Client: My target is a Nudix hydrolase domain-containing protein, or possibly one domain of it, with this sequence: MRYRACSLCIIKRGESILLEQFPEEDGIITFRPVGGTIEYGEDSKSAVIREVKEEINIDIIEPKLIGIIEHIFPWYGEIGHEYDFIYEASFSRMDNYNKNEFEGIEGEKKFIAVWKNLDDFEENLQYKLVPDGLYEMLTSGQISDIKHINTKDLLAFKGA

The starting design is a 78-residue minibinder: HDDDDDDDKEKEKEKKYKAILKVLRPIFKALLARYKELEPEAKDNDEDAPELEILKAMIRATVKVIVQIRYQLKQYRQ

The predicted pose of the binder on its target:
Amino acid sequence: MRYRACSLCIIKRGESILLEQFPEEDGIITFRPVGGTIEYGEDSKSAVIREVKEEINIDIIEPKLIGIIEHIFPWYGEIGHEYDFIYEASFSRMDNYNKNEFEGIEGEKKFIAVWKNLDDFEENLQYKLVPDGLYEMLTSGQISDIKHINTKDLLAFKGA
Amino acid sequence: HDDDDDDDKEKEKEKKYKAILKVLRPIFKALLARYKELEPEAKDNDEDAPELEILKAMIRATVKVIVQIRYQLKQYRQ
Repeated sequence: MRYRACSLCIIKRGESILLEQFPEEDGIITFRPVGGTIEYGEDSKSAVIREVKEEINIDIIEPKLIGIIEHIFPWYGEIGHEYDFIYEASFSRMDNYNKNEFEGIEGEKKFIAVWKNLDDFEENLQYKLVPDGLYEMLTSGQISDIKHINTKDLLAFKGA
Repeated sequence: HDDDDDDDKEKEKEKKYKAILKVLRPIFKALLARYKELEPEAKDNDEDAPELEILKAMIRATVKVIVQIRYQLKQYRQ
């Protein structure tokens, strides 16, 4: 069994948000806010600040928790359980808003973060915003809720 | 950690998930191709709009499953 907690940062430029772009696989491009695992003994606010600094070398200010996404999903024949703390924050330096791409590193993997309008995910069926529930949280205007995403039966055997 | 019994169980799970991906990839490609074929015509013919919405929903469900499986295989973590 696995439990994990993550903090993810929403940074806005106009109607766009900053997203890590993953390599295309199977014709699908996946996007996620910058962030990562909350370490043992670390609160979620400290984690979001640390992760943004570590990954794209940017200082953020005024992090505000806007929601939590709880995921229950299949994990190696068992159940995975993840909590994603969703923060909204601003860049400390205003000139960083002029950058169109941000180079980053997560562990040993290089990535880029790009600005994407949420409409891109409605219009492009090959784009996937993760975690599940984030798109609905950001577009519904109800941003102080816990979203419960349960896919524990997604890969269950059905006799066929 | 190097127990042969545990290693065999993990290889069996990985093989199962890879087999599911092998089925889902061509399904995704076929659904997307059909959607792109219909999308221009549906703008000129309202009778195609219900089929287009069904295709869109099927594509999104298929993408969700593909992405979830890749996450479990660890080499496709998102």

How does it sit?

Consultant: It lays two helices against the target's loops and strands. All structures and binding effects here come from a predictive model, not from laboratory measurement.

The binder's F28, V63 and I66 gather around target I28, while its R25 and R70 form salt bridges with the acidic loop holding target E25 and D26. Binder Y35, K56, I59 and R60 surround target L125. Further along, binder K13, Y71 and Q72 meet the target stretch from F73 to Y76, and binder Y17, V65, Q68 and I69 cover target L154 and L155.

Client: The first step makes three swaps in the binder's second helix: I66M, Q72I and Q75H. Is that better, worse or the same for binding?

Consultant: Better, by prediction, so all three carry forward. M66 keeps the contact with target I28 and also reaches D26. Q72 hydrogen-bonded to the target backbone at P74 and Y76, whereas I72 packs against target P74 and W75 in this model. H75 settles against target W75, where glutamine had no steady partner, and binder Y17 gains packing and a backbone hydrogen bond at target Y76. Fuller coverage of these rings may help, but no single swap can take the credit.

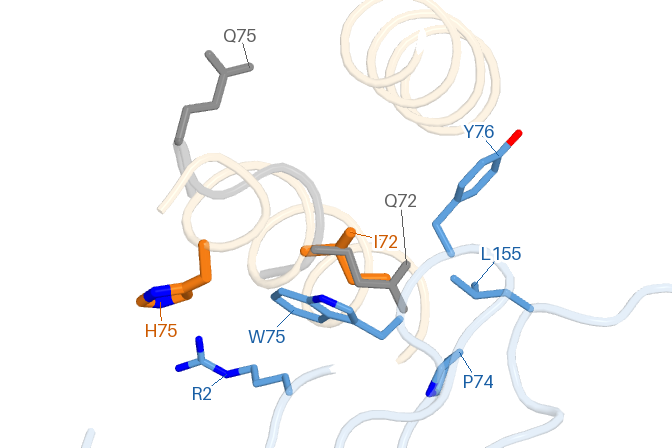
Q72I and Q75H near target P74, W75 and Y76, with old side chains gray, new ones orange and target residues blue. The close-ups each come from a single predicted structure, whose polar contacts are dashed; the text counts only contacts that most of the models share.

Client: For Y76Q on the binder, which way does binding move?

Consultant: No real change is predicted, and the tyrosine stays. It rests on target W75, which glutamine only grazes. Binder K13 and Y17 also lose hold of the target's own Y76, but binder E10 picks it up, I20 meets target F157, and Q68 hydrogen-bonds to the backbone of target P74. Those gains may offset the losses.

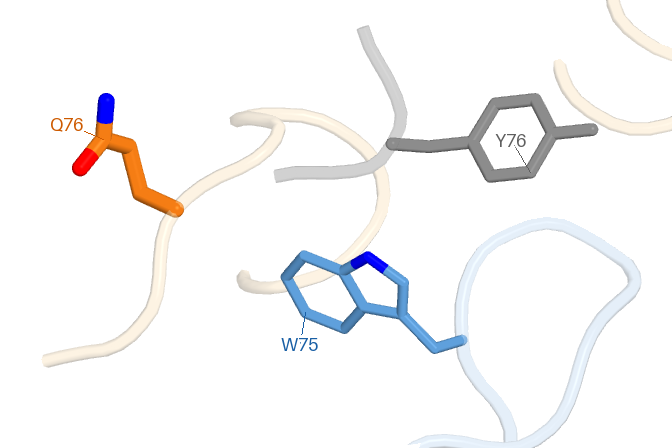
Y76Q beside target W75, with the old binder laid onto the new pose.

Client: Does Q68L, in the second helix, leave binding intact?

Consultant: Yes, and it is predicted to improve it, so L68 joins the running best. Glutamine touched target F73, P74 and L154. Leucine keeps only F73, while binder K64 gains contact with target D132. Removing an amide from nonpolar surroundings could help, but the contacts alone don't explain the gain.

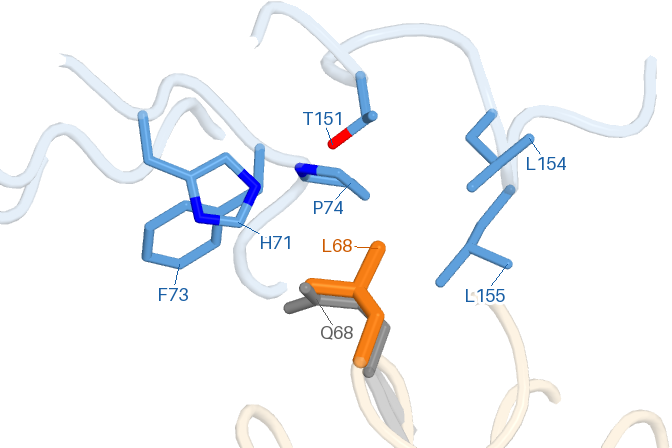
Q68L among target F73, P74 and L154.

Client: Should K36L, in the first helix, go into affinity maturation?

Consultant: It's optional, as predicted binding seems unaffected, and K36 stays. In the running best the lysine only brushes target Q126, and leucine finds no steady partner. Binder F28 picks up target G27, with no evident benefit.

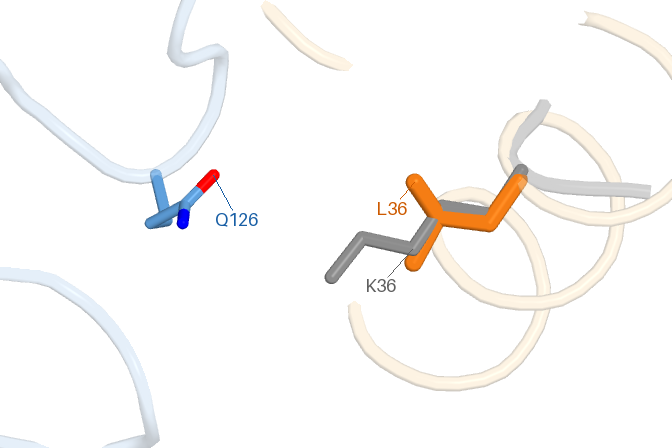
K36L near target Q126.

Client: Can R25K, in the same helix, out-bind the running best?

Consultant: No, the prediction is a tie, so R25 remains. Both side chains lie against target D26 and form a salt bridge with it, which suggests either positive group serves.

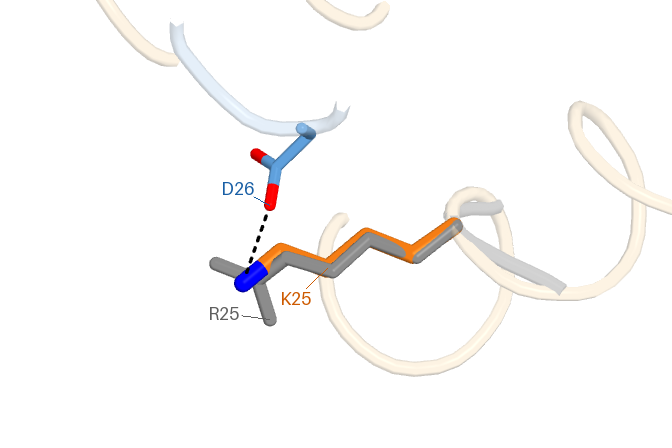
R25K beside target D26.

Client: Is I69M, in the second helix, better, worse or the same?

Consultant: The same in the model, and I69 is kept. Branched isoleucine and flexible methionine both give target L155 a nonpolar partner. Binder I72 slips off target P74, without a noticeable cost.

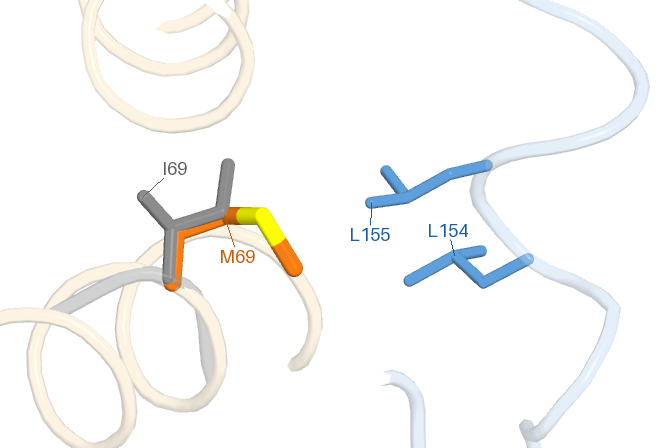
I69M next to target L154 and L155.

Client: What direction does binding take with L68F?

Consultant: It is expected to hold level, so leucine stays. The larger ring keeps target F73 and adds P74 and L154. Binder I20 gains target L155, while binder I72 loses target P74. There is evidently room for a ring, but touching more residues brings no predicted advantage.

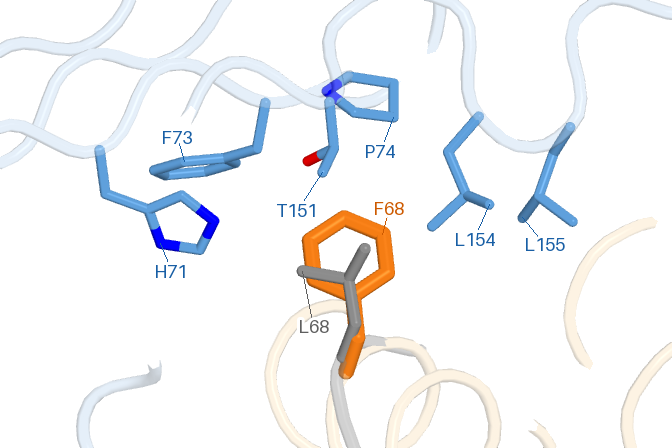
L68F among target F73, P74 and L154.

Client: Does binding survive I20R, in the first helix?

Consultant: Yes, essentially untouched in the prediction, and I20 remains. Isoleucine lies against target F157. Arginine instead packs along target L155 and hydrogen-bonds to its backbone, apparently an even trade.

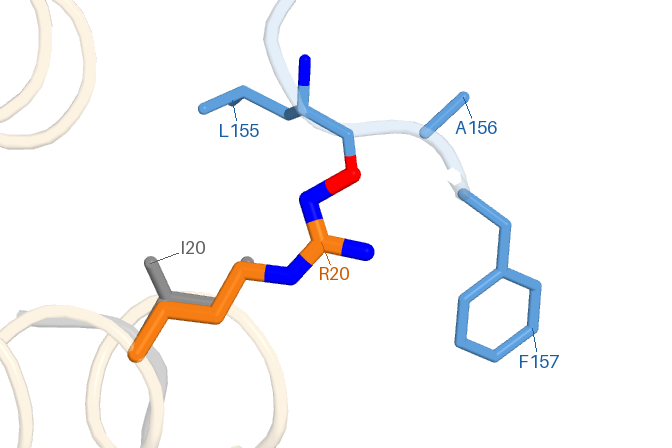
I20R near target L155 and F157.

Client: Does R70Y, in the second helix, belong in the maturation round?

Consultant: It's optional, with computed binding about level, and R70 stays. Arginine forms salt bridges with target E25 and D26. Tyrosine still packs against E25 and hydrogen-bonds to its backbone and to D26, while binder K13 gains a hydrogen bond to the backbone of target Y76. Neutral hydrogen bonds seem able to stand in for the charge pairs.

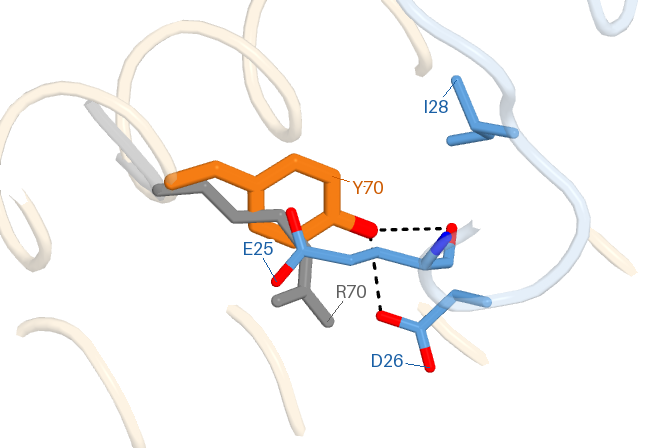
R70Y facing target E25 and D26.

Client: Can L68K beat the running best?

Consultant: No, it is predicted to tie, and L68 is retained. Lysine touches target F73 as leucine does, presumably through its hydrocarbon stem, and binder I72 loses target P74. Since even a charged residue matches leucine, the earlier gain over glutamine can't simply be put down to greasiness.

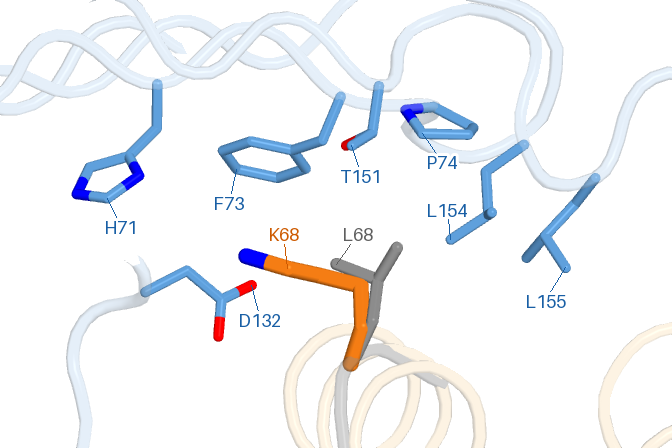
L68K near target F73, P74 and D132.

Client: How does R70K compare: better, worse or the same?

Consultant: The same, as modelled, so arginine stays. Lysine preserves the salt bridges to target E25 and D26 and packs against both. Taken with tyrosine, this suggests the loop accepts various long side chains that can donate hydrogen bonds.

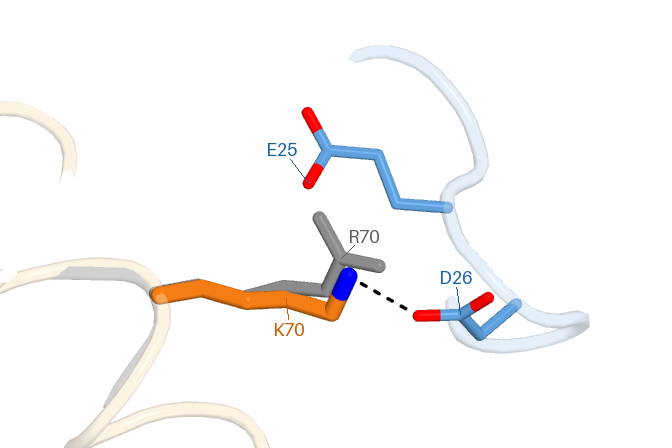
R70K facing target E25 and D26.

Client: Which way does K16I, in the first helix, shift binding?

Consultant: Neither way, by prediction, and K16 is kept. Neither residue makes steady contact with the target here, so the added nonpolar surface has nothing to settle against.

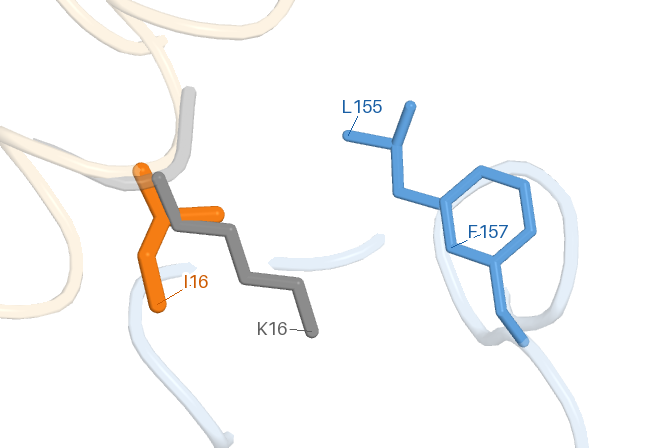
K16I in the vicinity of target L155 and F157.

Client: Does Y35F, also in the first helix, leave binding intact?

Consultant: Yes, the model shows it essentially unchanged, and Y35 remains. Both rings rest on target L125, so the hydroxyl appears dispensable.

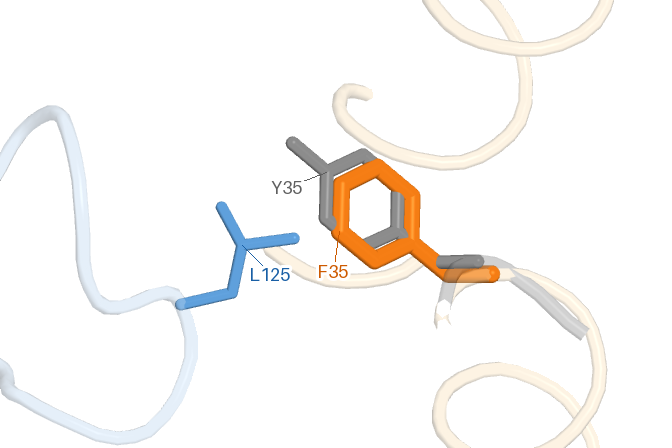
Y35F against target L125.

Client: Should K13Y, earlier in that helix, go into maturation?

Consultant: Yes, it is predicted to boost binding, and Y13 enters the running best. Lysine touched target Y76, and tyrosine covers both Y76 and G77. Glycine leaves its backbone exposed, so a broad, flat ring may fit this loop better than a thin, flexible chain.

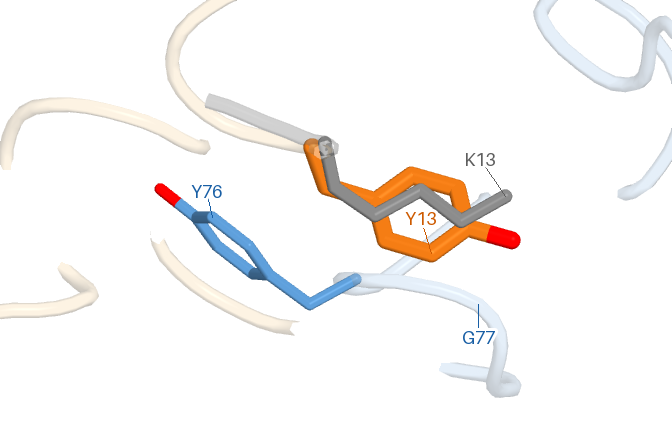
K13Y beside target Y76 and G77.

Client: Can M66N, in the second helix, out-bind the running best?

Consultant: No, it is predicted to fall far short, and M66 stays. Methionine packs against target D26 and I28. With asparagine, the model can't place the binder reliably, so there are no new contacts to trust. Isoleucine and methionine both offer target I28 a nonpolar surface, and a short polar amide probably leaves it poorly covered.

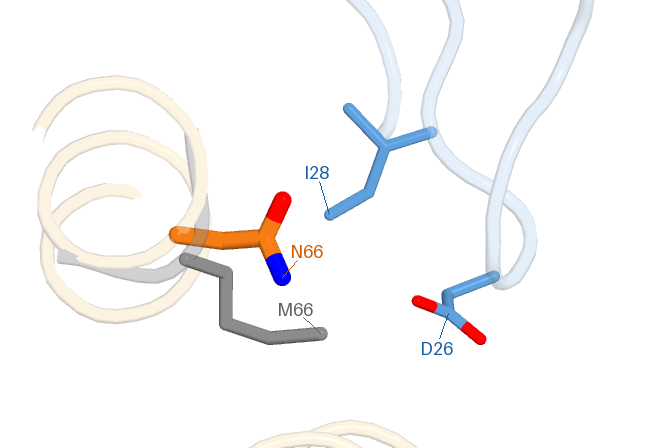
M66N near target D26 and I28, with the variant laid onto the earlier design's pose.

Client: Is I20Q better, worse or the same?

Consultant: The same, according to the prediction, so I20 stays. Glutamine gives up the packing on target F157 and hydrogen-bonds to the backbone of target L155, much as arginine did. Either kind of contact seems adequate.

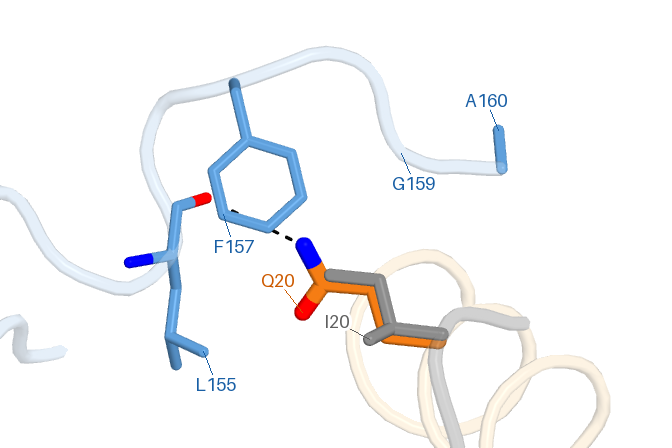
I20Q near target L155 and F157.

Client: In which direction does K56A, in the second helix, move binding?

Consultant: No shift is predicted, and K56 is retained. Alanine still touches target L125, which suggests the useful contact lies near the base of the side chain and doesn't need lysine's charged tip.

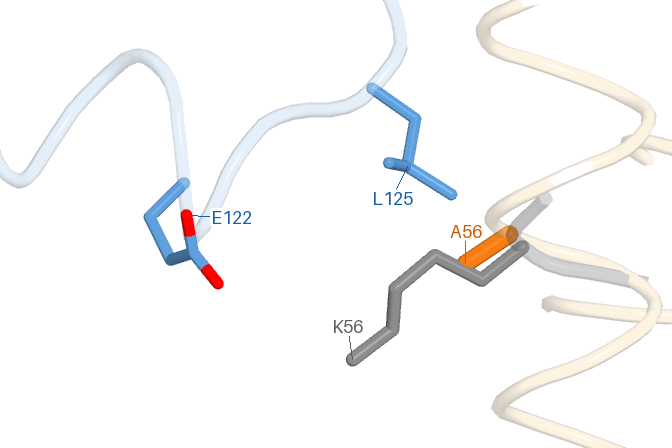
K56A near target E122 and L125.

Client: With Y13 now in place, does K16I leave binding intact?

Consultant: Yes, predicted binding is again essentially unaltered, and K16 stays. This time the lysine lies against target F157, while isoleucine has no steady partner. That contact appears to contribute little.

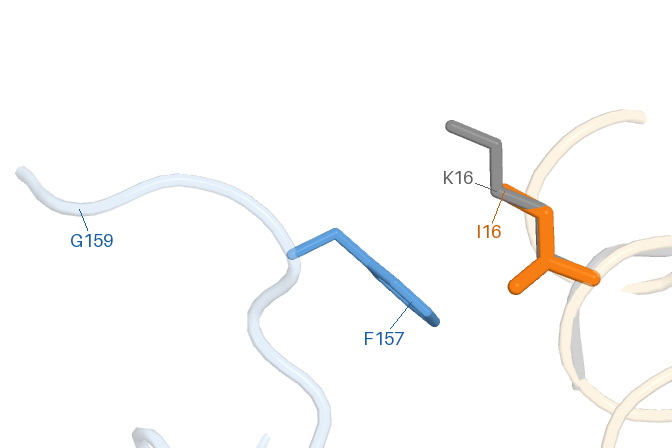
K16I near target F157 and G159.

Client: Which design comes out best overall?

Consultant: The one carrying K13Y, I66M, Q68L, Q72I and Q75H. Its predicted binding is far better than the starting design's, and its interface is modelled with confidence. Its sequence is: HDDDDDDDKEKEYEKKYKAILKVLRPIFKALLARYKELEPEAKDNDEDAPELEILKAMIRATVKVMVLIRYILKHYRQ

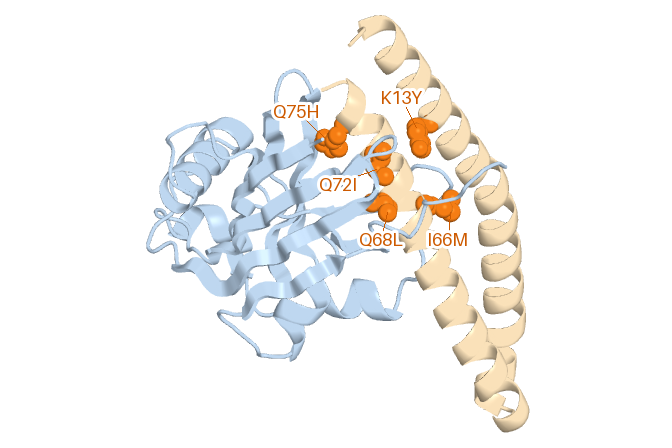
The final complex, with the target pale blue, the binder pale orange and side chains that differ from the start as orange spheres.

Client: So what does this target want from a binder?

Consultant: The predictions favor nonpolar coverage of target I28, supplied by binder F28, V63 and M66. The clearest thing to avoid is a short polar residue such as asparagine at binder position 66.

Along the target stretch from F73 to G77, they favor tyrosine over lysine at binder position 13, and leucine over glutamine at 68, where phenylalanine and lysine do about as well. Binder Y17, Y71 and I72 also line this stretch, though I72 was favored only in combination with M66 and H75.

At the target's acidic E25 and D26, long hydrogen-bond donors fit: arginine or lysine at binder position 25, and either of those or tyrosine at 70. Target L125 accepts tyrosine or phenylalanine at binder position 35 and as little as alanine at 56, while target L155 takes isoleucine or methionine at 69. Binder I59 and R60 also meet target L125, and R60 pairs with target E122, but neither was varied.

Binder positions 16, 20, 36 and 76 tolerate the swaps tried. The predictions give no reason to add grease where it finds no partner, or to pursue extra contacts for their own sake.